Scientist: The target is 8-oxo-dGTP diphosphatase from Legionella: MNVAVAVIIDAEKRVLITRRPEQASYGGLWEFPGGKLELGESPVSALMREIKEEVGLDVIDCDFLGNVHYTYDQCEVNLLIYHVTHFTGHATCRESQMDLCWADLVSLPQFEFPAANMSIIHMIRQKLYSEEMA

The starting minibinder is: SEERRREDINFLQRLLRKLGRRIADHRRATERAEEASRDGSLSDAQKQKARNDAEDAGGQVRIVSQLAAFYRREIRSQ

The two are predicted to dock like this:
Amino acid sequence: MNVAVAVIIDAEKRVLITRRPEQASYGGLWEFPGGKLELGESPVSALMREIKEEVGLDVIDCDFLGNVHYTYDQCEVNLLIYHVTHFTGHATCRESQMDLCWADLVSLPQFEFPAANMSIIHMIRQKLYSEEMA
Amino acid sequence: SEERRREDINFLQRLLRKLGRRIADHRRATERAEEASRDGSLSDAQKQKARNDAEDAGGQVRIVSQLAAFYRREIRSQ
Repeated sequence: MNVAVAVIIDAEKRVLITRRPEQASYGGLWEFPGGKLELGESPVSALMREIKEEVGLDVIDCDFLGNVHYTYDQCEVNLLIYHVTHFTGHATCRESQMDLCWADLVSLPQFEFPAANMSIIHMIRQKLYSEEMA
Repeated sequence: SEERRREDINFLQRLLRKLGRRIADHRRATERAEEASRDGSLSDAQKQKARNDAEDAGGQVRIVSQLAAFYRREIRSQ
């Protein structure tokens, strides 16, 4: 299963995260916006579609950051992580999300994430934090 | 850099706190799977689901544990 995941960073070096509805799997925890690829869909197309649907942003430019691979319910999950470098619009909760936050990169670990999303935070710290902050 | 080291220490501390919670979750899920295996009223599918849940919880522990180990090593080398 392939999932496109967006690391959206604004001009103030804040990352967009959303909070899952309490009734959902991992309810009340935070996550990076994204979604499953549809049949025949490229990862970038899925990223652009899901981000527009979930938070109302138009993704203009993104770069592949890496992948996070893990097994869940005997299924292999592959998170395809993209750094969104240019977007337009104002982020709002457009689906069932409980909340939305532009979080400072340093503050990300203060939020409750599923374990796989902690690997995304690690990736941000290793690949983007040095470049963005140095 | 001292700022980078301090931030890595803070991240490690949060990883260790999350690891503790994931370990507790795994223990509970394992106990539920053992209870399910002895419950004659459960179907084979229900018993398998409980085992899968315990396995998934163990996977969460492994992910966070590996991240914590990385930062322990990184901090020691700085």

Colleague: All structures and binding outcomes here are computed predictions, with no experimental measurements behind them.

Scientist: The first round puts glutamine in place of the binder's Phe11, which rests against the target's Pro109, Met118, Ile121 and Arg125. Should this variant bind worse than the start?

Colleague: Yes, far worse by prediction, and no reliable bound arrangement emerges. A polar amide probably cannot replace the ring on this largely greasy patch. The start remains the running best.

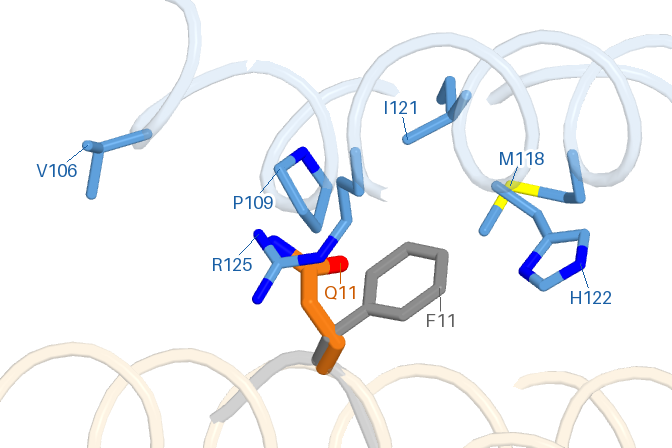
Glutamine (orange) in place of binder Phe11 (gray), overlaid on the earlier pose, with target residues including Pro109, Met118, Ile121 and Arg125 in blue. The close-ups each come from a single predicted structure, whose polar contacts are dashed; the discussion ignores those that don't recur across predictions.

Scientist: Binder Tyr71 lies against target His122 and hydrogen-bonds to it and Gln126. Is complex formation favored or disfavored by glutamate in its place?

Colleague: Disfavored, the prediction says, with the binder's placement uncertain. Glutamate likely misses the ring's contact with the histidine.

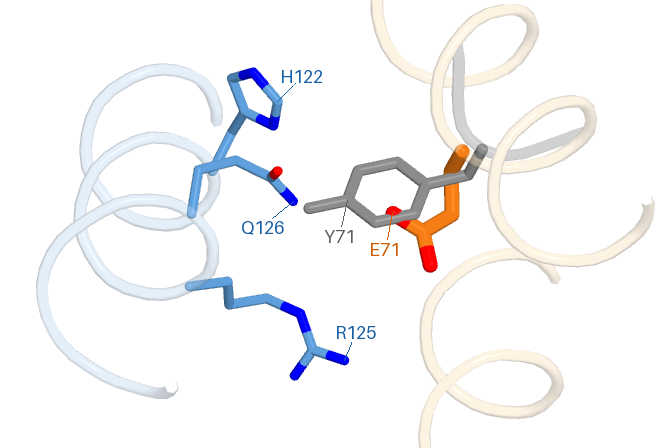
Glutamate in place of Tyr71, overlaid on the earlier pose near target His122 and Gln126.

Scientist: Would alanine in place of Leu67, which touches target Met118 and His122, compromise the binder's hold?

Colleague: Yes, a severe loss is expected. There is no dependable pose, but a methyl group would plausibly leave a gap there.

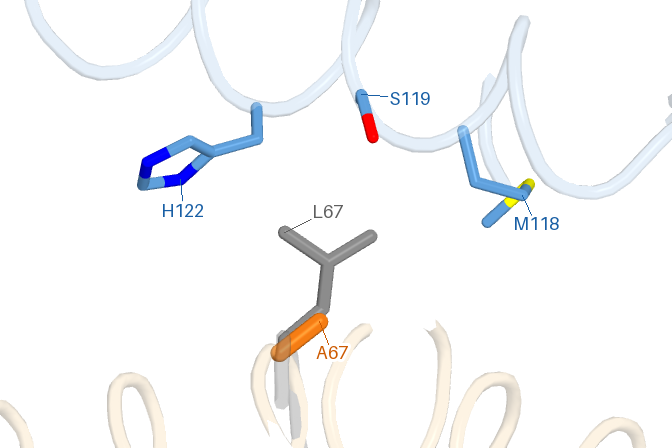
Alanine in place of Leu67, overlaid on the earlier pose near target Met118 and His122.

Scientist: Binder Lys18 forms a salt bridge with target Glu112, hydrogen-bonds to the Phe111 backbone and touches Met118. Does arginine in its place make a stronger binder?

Colleague: No, it is predicted to bind about as well. Arginine keeps those contacts and adds a hydrogen bond to the target's Pro109 backbone, while binder Phe11 loses touch with Met118. These may offset each other, and lysine stays.

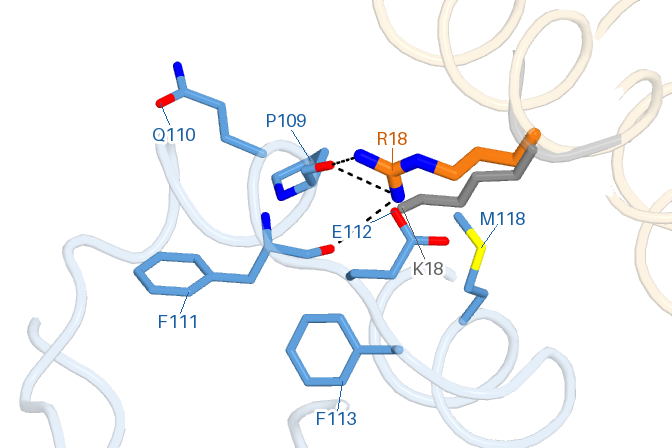
Arginine in place of Lys18, with target Pro109, Phe111, Glu112 and Met118.

Scientist: Binder Gln60 touches target Ala115 and hydrogen-bonds to its backbone. Your verdict on leucine in its place: help, hindrance or neither?

Colleague: A large predicted hindrance, leaving the docking unresolved. Leucine's side chain cannot hydrogen-bond, so that backbone may go unpartnered.

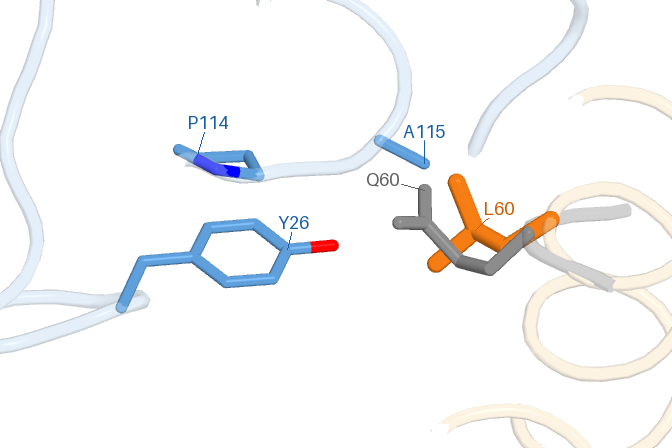
Leucine in place of Gln60, overlaid on the earlier pose near target Tyr26 and Ala115.

Scientist: Binder Glu7 contacts target Val106 and Tyr129, with a hydrogen bond to Tyr129 and a backbone hydrogen bond to Arg125. Proline in its place: good idea or bad?

Colleague: Bad idea; computed binding drops sharply, with no trustworthy complex. Proline lacks a backbone amide hydrogen and probably distorts the binder's first helix.

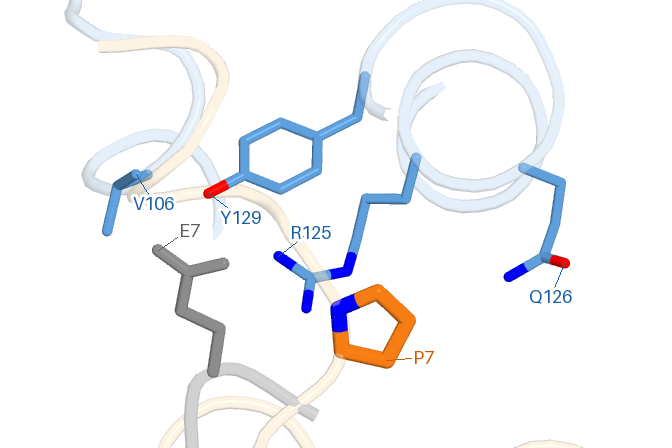
Proline in place of Glu7, overlaid on the earlier pose near target Val106, Arg125 and Tyr129.

Scientist: Should tryptophan in place of Phe70, which leans on target His122 and Gln126, bind worse than the running best?

Colleague: Yes, it is expected to be much worse. No pose is convincing, though the larger ring may fit poorly against this target helix.

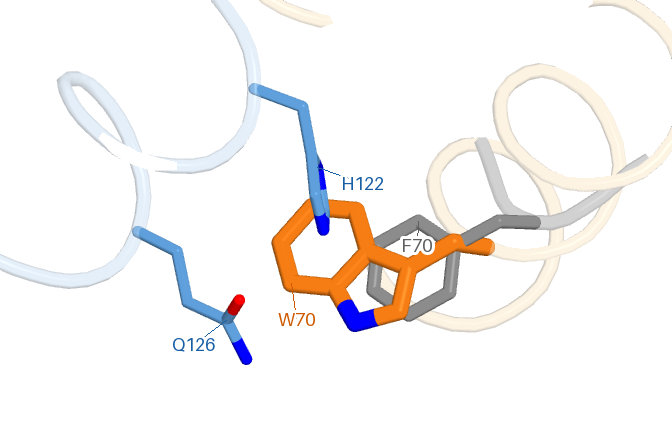
Tryptophan in place of Phe70, with target His122 and Gln126.

Scientist: Back to binder Tyr71, the partner of target His122 and Gln126. Does histidine in its place favor or disfavor the complex?

Colleague: It strongly disfavors it in the prediction, and the new contacts are uncertain. Histidine is aromatic but perhaps too short to reach where the tyrosine hydroxyl does.

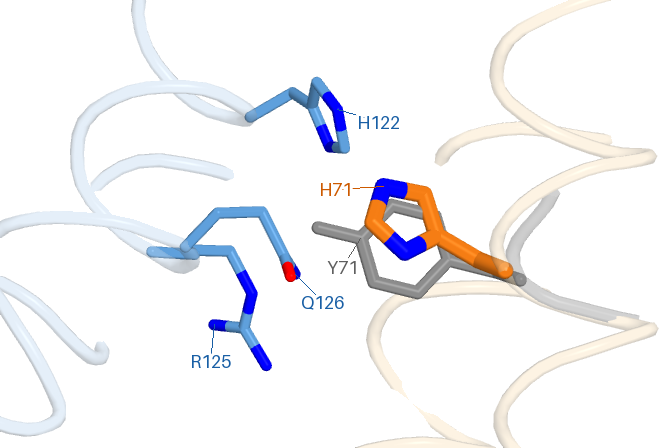
Histidine in place of Tyr71, overlaid on the earlier pose near target His122 and Gln126.

Scientist: Binder Asp56 touches target Tyr72 and hydrogen-bonds to the Asp73 backbone, close to that residue's negative charge. Would valine in its place compromise the hold?

Colleague: Yes, the modelled hold weakens, and the pose is unsettled. Losing the hydrogen bond may cost more than easing the repulsion gains, and valine suits helices poorly.

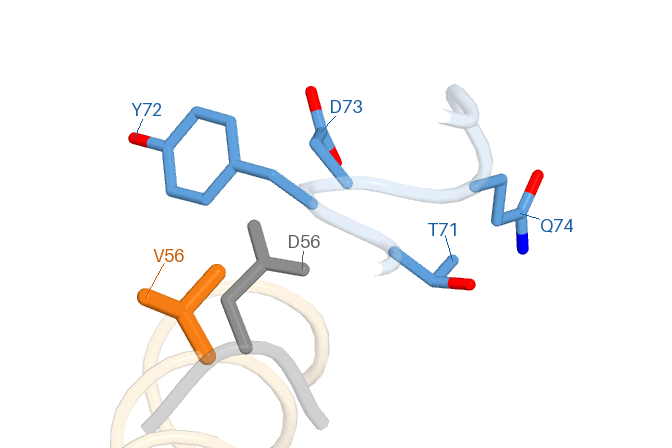
Valine in place of Asp56, with target Tyr72 and Asp73.

Scientist: Is the binder stronger with tryptophan in place of Ile63, which sits against target Ala115?

Colleague: No, it is predicted to be far weaker, without a clear binding mode. The indole is probably too bulky for so close an approach.

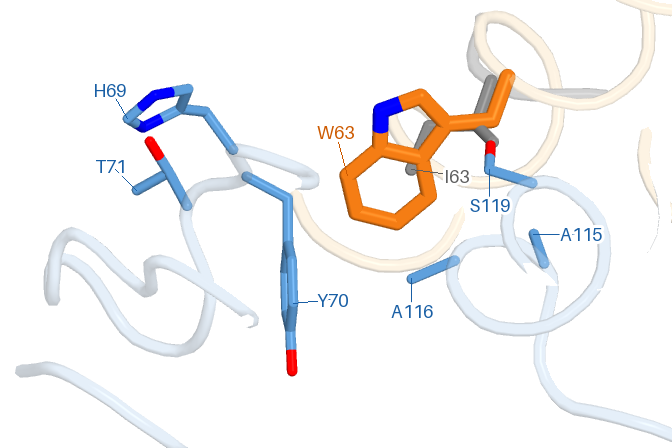
Tryptophan in place of Ile63, with target Tyr70, Ala115, Ala116 and Ser119.

Scientist: What is your verdict on phenylalanine in place of Leu67, the neighbor of target Met118 and His122?

Colleague: A major hindrance, as computed, with no credible placement. Since alanine also fares badly, this spot seems to need leucine's size and shape.

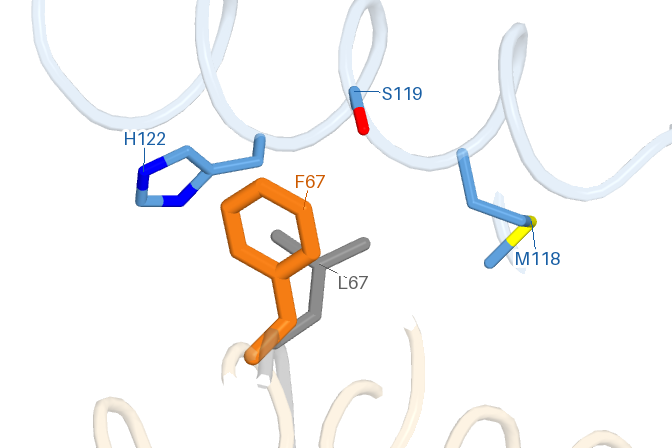
Phenylalanine in place of Leu67, overlaid on the earlier pose near target Met118 and His122.

Scientist: Arginine in place of Gln60, which bonds to the target's Ala115 backbone: good idea or bad?

Colleague: Bad idea; predicted binding falls steeply and the geometry is unclear. Like leucine, arginine has no side-chain hydrogen-bond acceptor, which this spot may require.

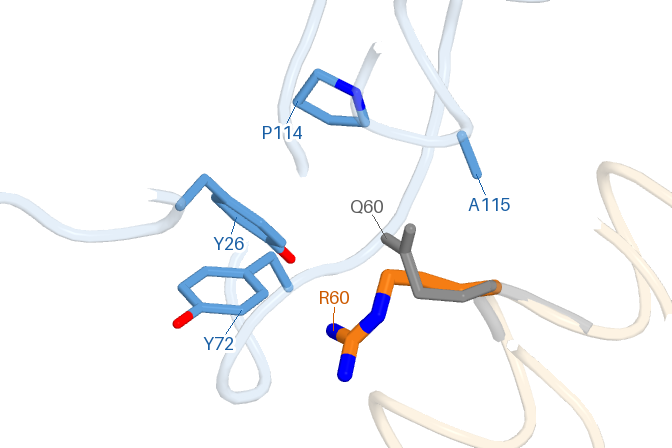
Arginine in place of Gln60, overlaid on the earlier pose near target Tyr26, Tyr72 and Ala115.

Scientist: Binder Arg4 lies along target Tyr129 and hydrogen-bonds to Ser130. Should phenylalanine in its place bind worse than the running best?

Colleague: Yes, worse by prediction, with no secure pose. This position near the helix's beginning may prefer a polar side chain. The running best is still the start.

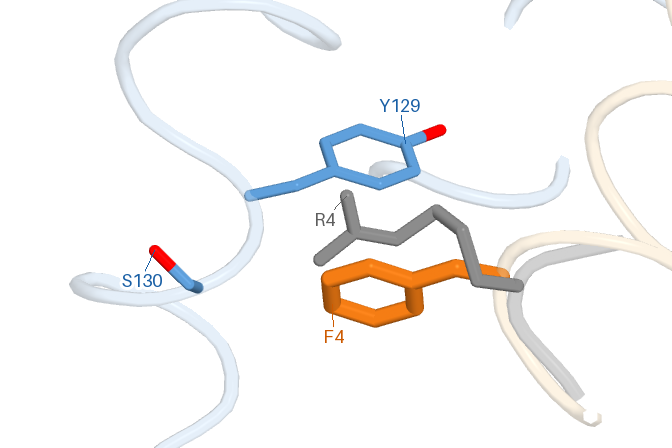
Phenylalanine in place of Arg4, with target Tyr129 and Ser130.

Scientist: Is complex formation favored or disfavored by tyrosine in place of Arg14, which touches target Pro109 and Gln110?

Colleague: Strongly favored, according to the prediction. Tyrosine rests on target Pro109 and Met118 and hydrogen-bonds to the Phe111 backbone, while binder Phe11 gives up its Met118 contact. The ring likely covers this nonpolar surface better than arginine. This becomes the running best.

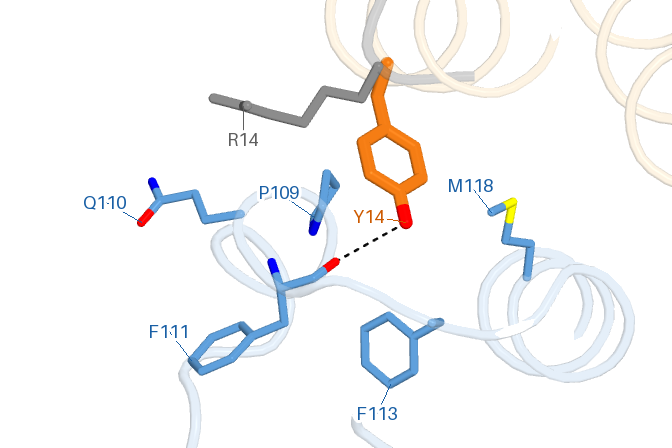
Tyrosine in place of Arg14, with target Pro109, Gln110, Phe111 and Met118.

Scientist: Would methionine in place of that Tyr14, with its contacts to target Pro109, Phe111 and Met118, compromise the hold?

Colleague: Unlikely; the predicted hold is about the same. Methionine still meets Pro109 and Met118 without the hydrogen bond, suggesting nonpolar contact matters most. Binder Phe11 regains target Met118, binder Ile63 reaches target Ala116, and binder Glu7 stops resting on target Tyr129. Tyrosine stays.

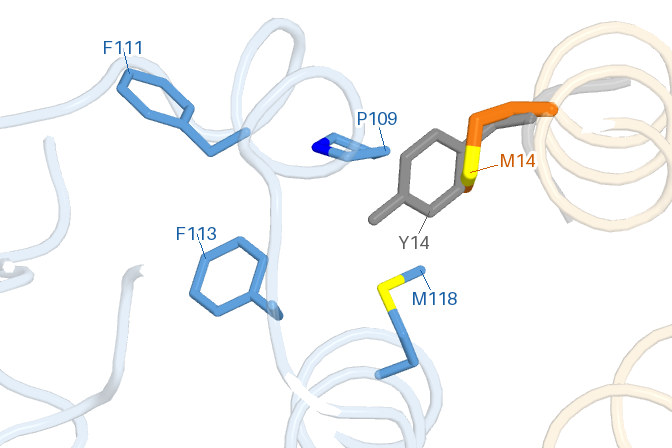
Methionine in place of Tyr14, with target Pro109, Phe111 and Met118.

Scientist: Binder Phe11 now touches target Pro109, Ile121 and Arg125. Does lysine in its place make a stronger binder?

Colleague: No, a far weaker one is predicted. The binder adopts a different pose, with lysine forming a salt bridge to target Asp58 and touching target Ile60. As with glutamine, the original patch seems to reject a polar replacement.

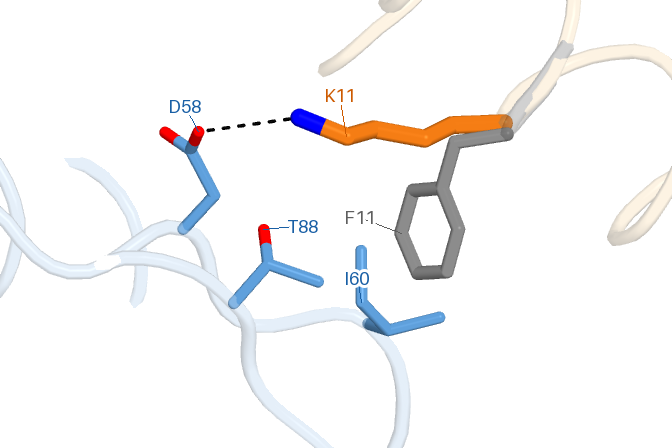
Lysine in place of Phe11, with the old binder overlaid on the new pose near target Asp58, Ile60 and Thr88.

Scientist: In the running best, Tyr71 rests on target His122 and hydrogen-bonds to it, Arg125 and Gln126. Is serine in its place a help, a hindrance or neither?

Colleague: A serious hindrance to predicted binding, and the pose is doubtful. Serine keeps a hydroxyl but presumably lacks the reach and ring surface. Tyr71 stays.

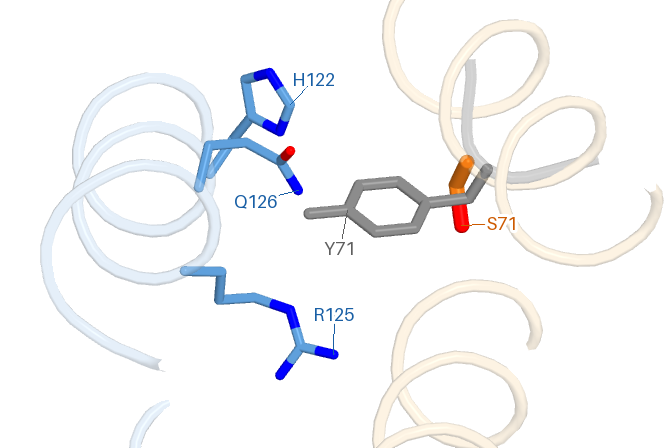
Serine in place of Tyr71, overlaid on the earlier pose near target His122, Arg125 and Gln126.

Scientist: Binder Gln60 now touches target Tyr26 and Ala115, hydrogen-bonding to the former and the latter's backbone. Glutamate in its place: good idea or bad?

Colleague: Good idea; predicted affinity rises. Its contacts are unchanged, and binder Arg4 now sits near the like-charged target Arg125, so contacts alone don't explain the gain. A carboxylate may accept those hydrogen bonds more strongly. Glu60 joins Tyr14 in the running best.

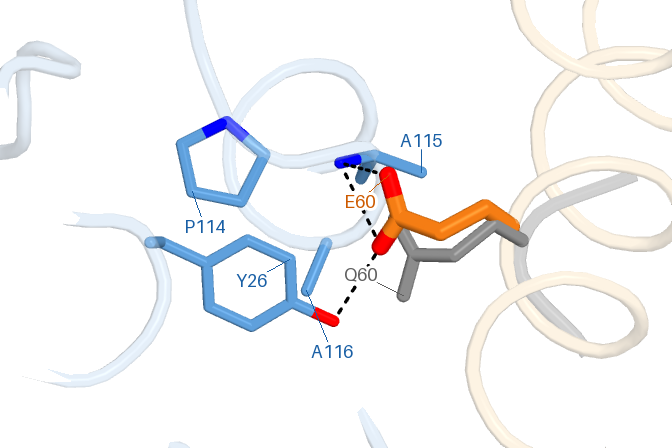
Glutamate in place of Gln60, with target Tyr26 and Ala115.

Scientist: Binder Lys18 still has its salt bridge to target Glu112 and touches Met118. Should alanine in its place bind worse than the running best?

Colleague: No, it is expected to bind better. Alanine keeps the Met118 contact, though the salt bridge goes, as does binder Tyr71's hydrogen bond to target Gln126. Those losses don't account for an improvement; perhaps alanine steadies the helix or avoids the cost of confining a long, charged side chain. The change is kept.

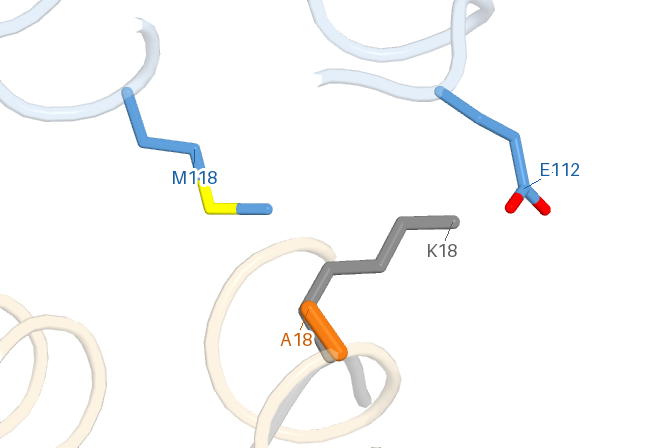
Alanine in place of Lys18, with target Glu112 and Met118.

Scientist: Which design ranks highest overall?

Colleague: The one carrying Tyr14, Ala18 and Glu60, predicted to bind far better than the start: SEERRREDINFLQYLLRALGRRIADHRRATERAEEASRDGSLSDAQKQKARNDAEDAGGEVRIVSQLAAFYRREIRSQ

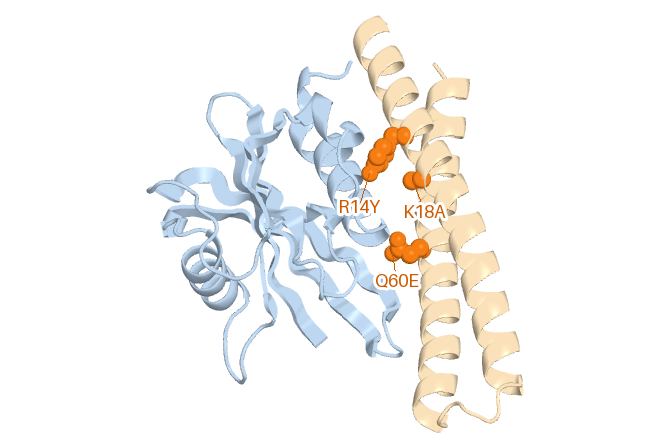
The whole final complex, with the target pale blue, the binder pale orange and the side chains that differ from the start as orange spheres.

Scientist: So what does this target want from a binder?

Colleague: The predictions favor nonpolar cover around target Pro109, Met118 and Ile121. On the binder's first helix, that means phenylalanine at 11, tyrosine or methionine at 14, and alanine over lysine at 18, even at the price of a salt bridge.

On the second helix, they favor close fit: Ile63 against target Ala115, and Leu67, Phe70 and Tyr71 around target His122. Hydrogen-bond acceptors seem to suit the target's loops, with binder Glu60 facing Tyr26 and the Ala115 backbone, and binder Asp56 facing the Asp73 backbone.

They argue against polar residues at binder position 11, proline at 7, phenylalanine at 4, valine at 56, leucine or arginine at 60, extra bulk at 63, 67 or 70, and smaller side chains at 67 or 71.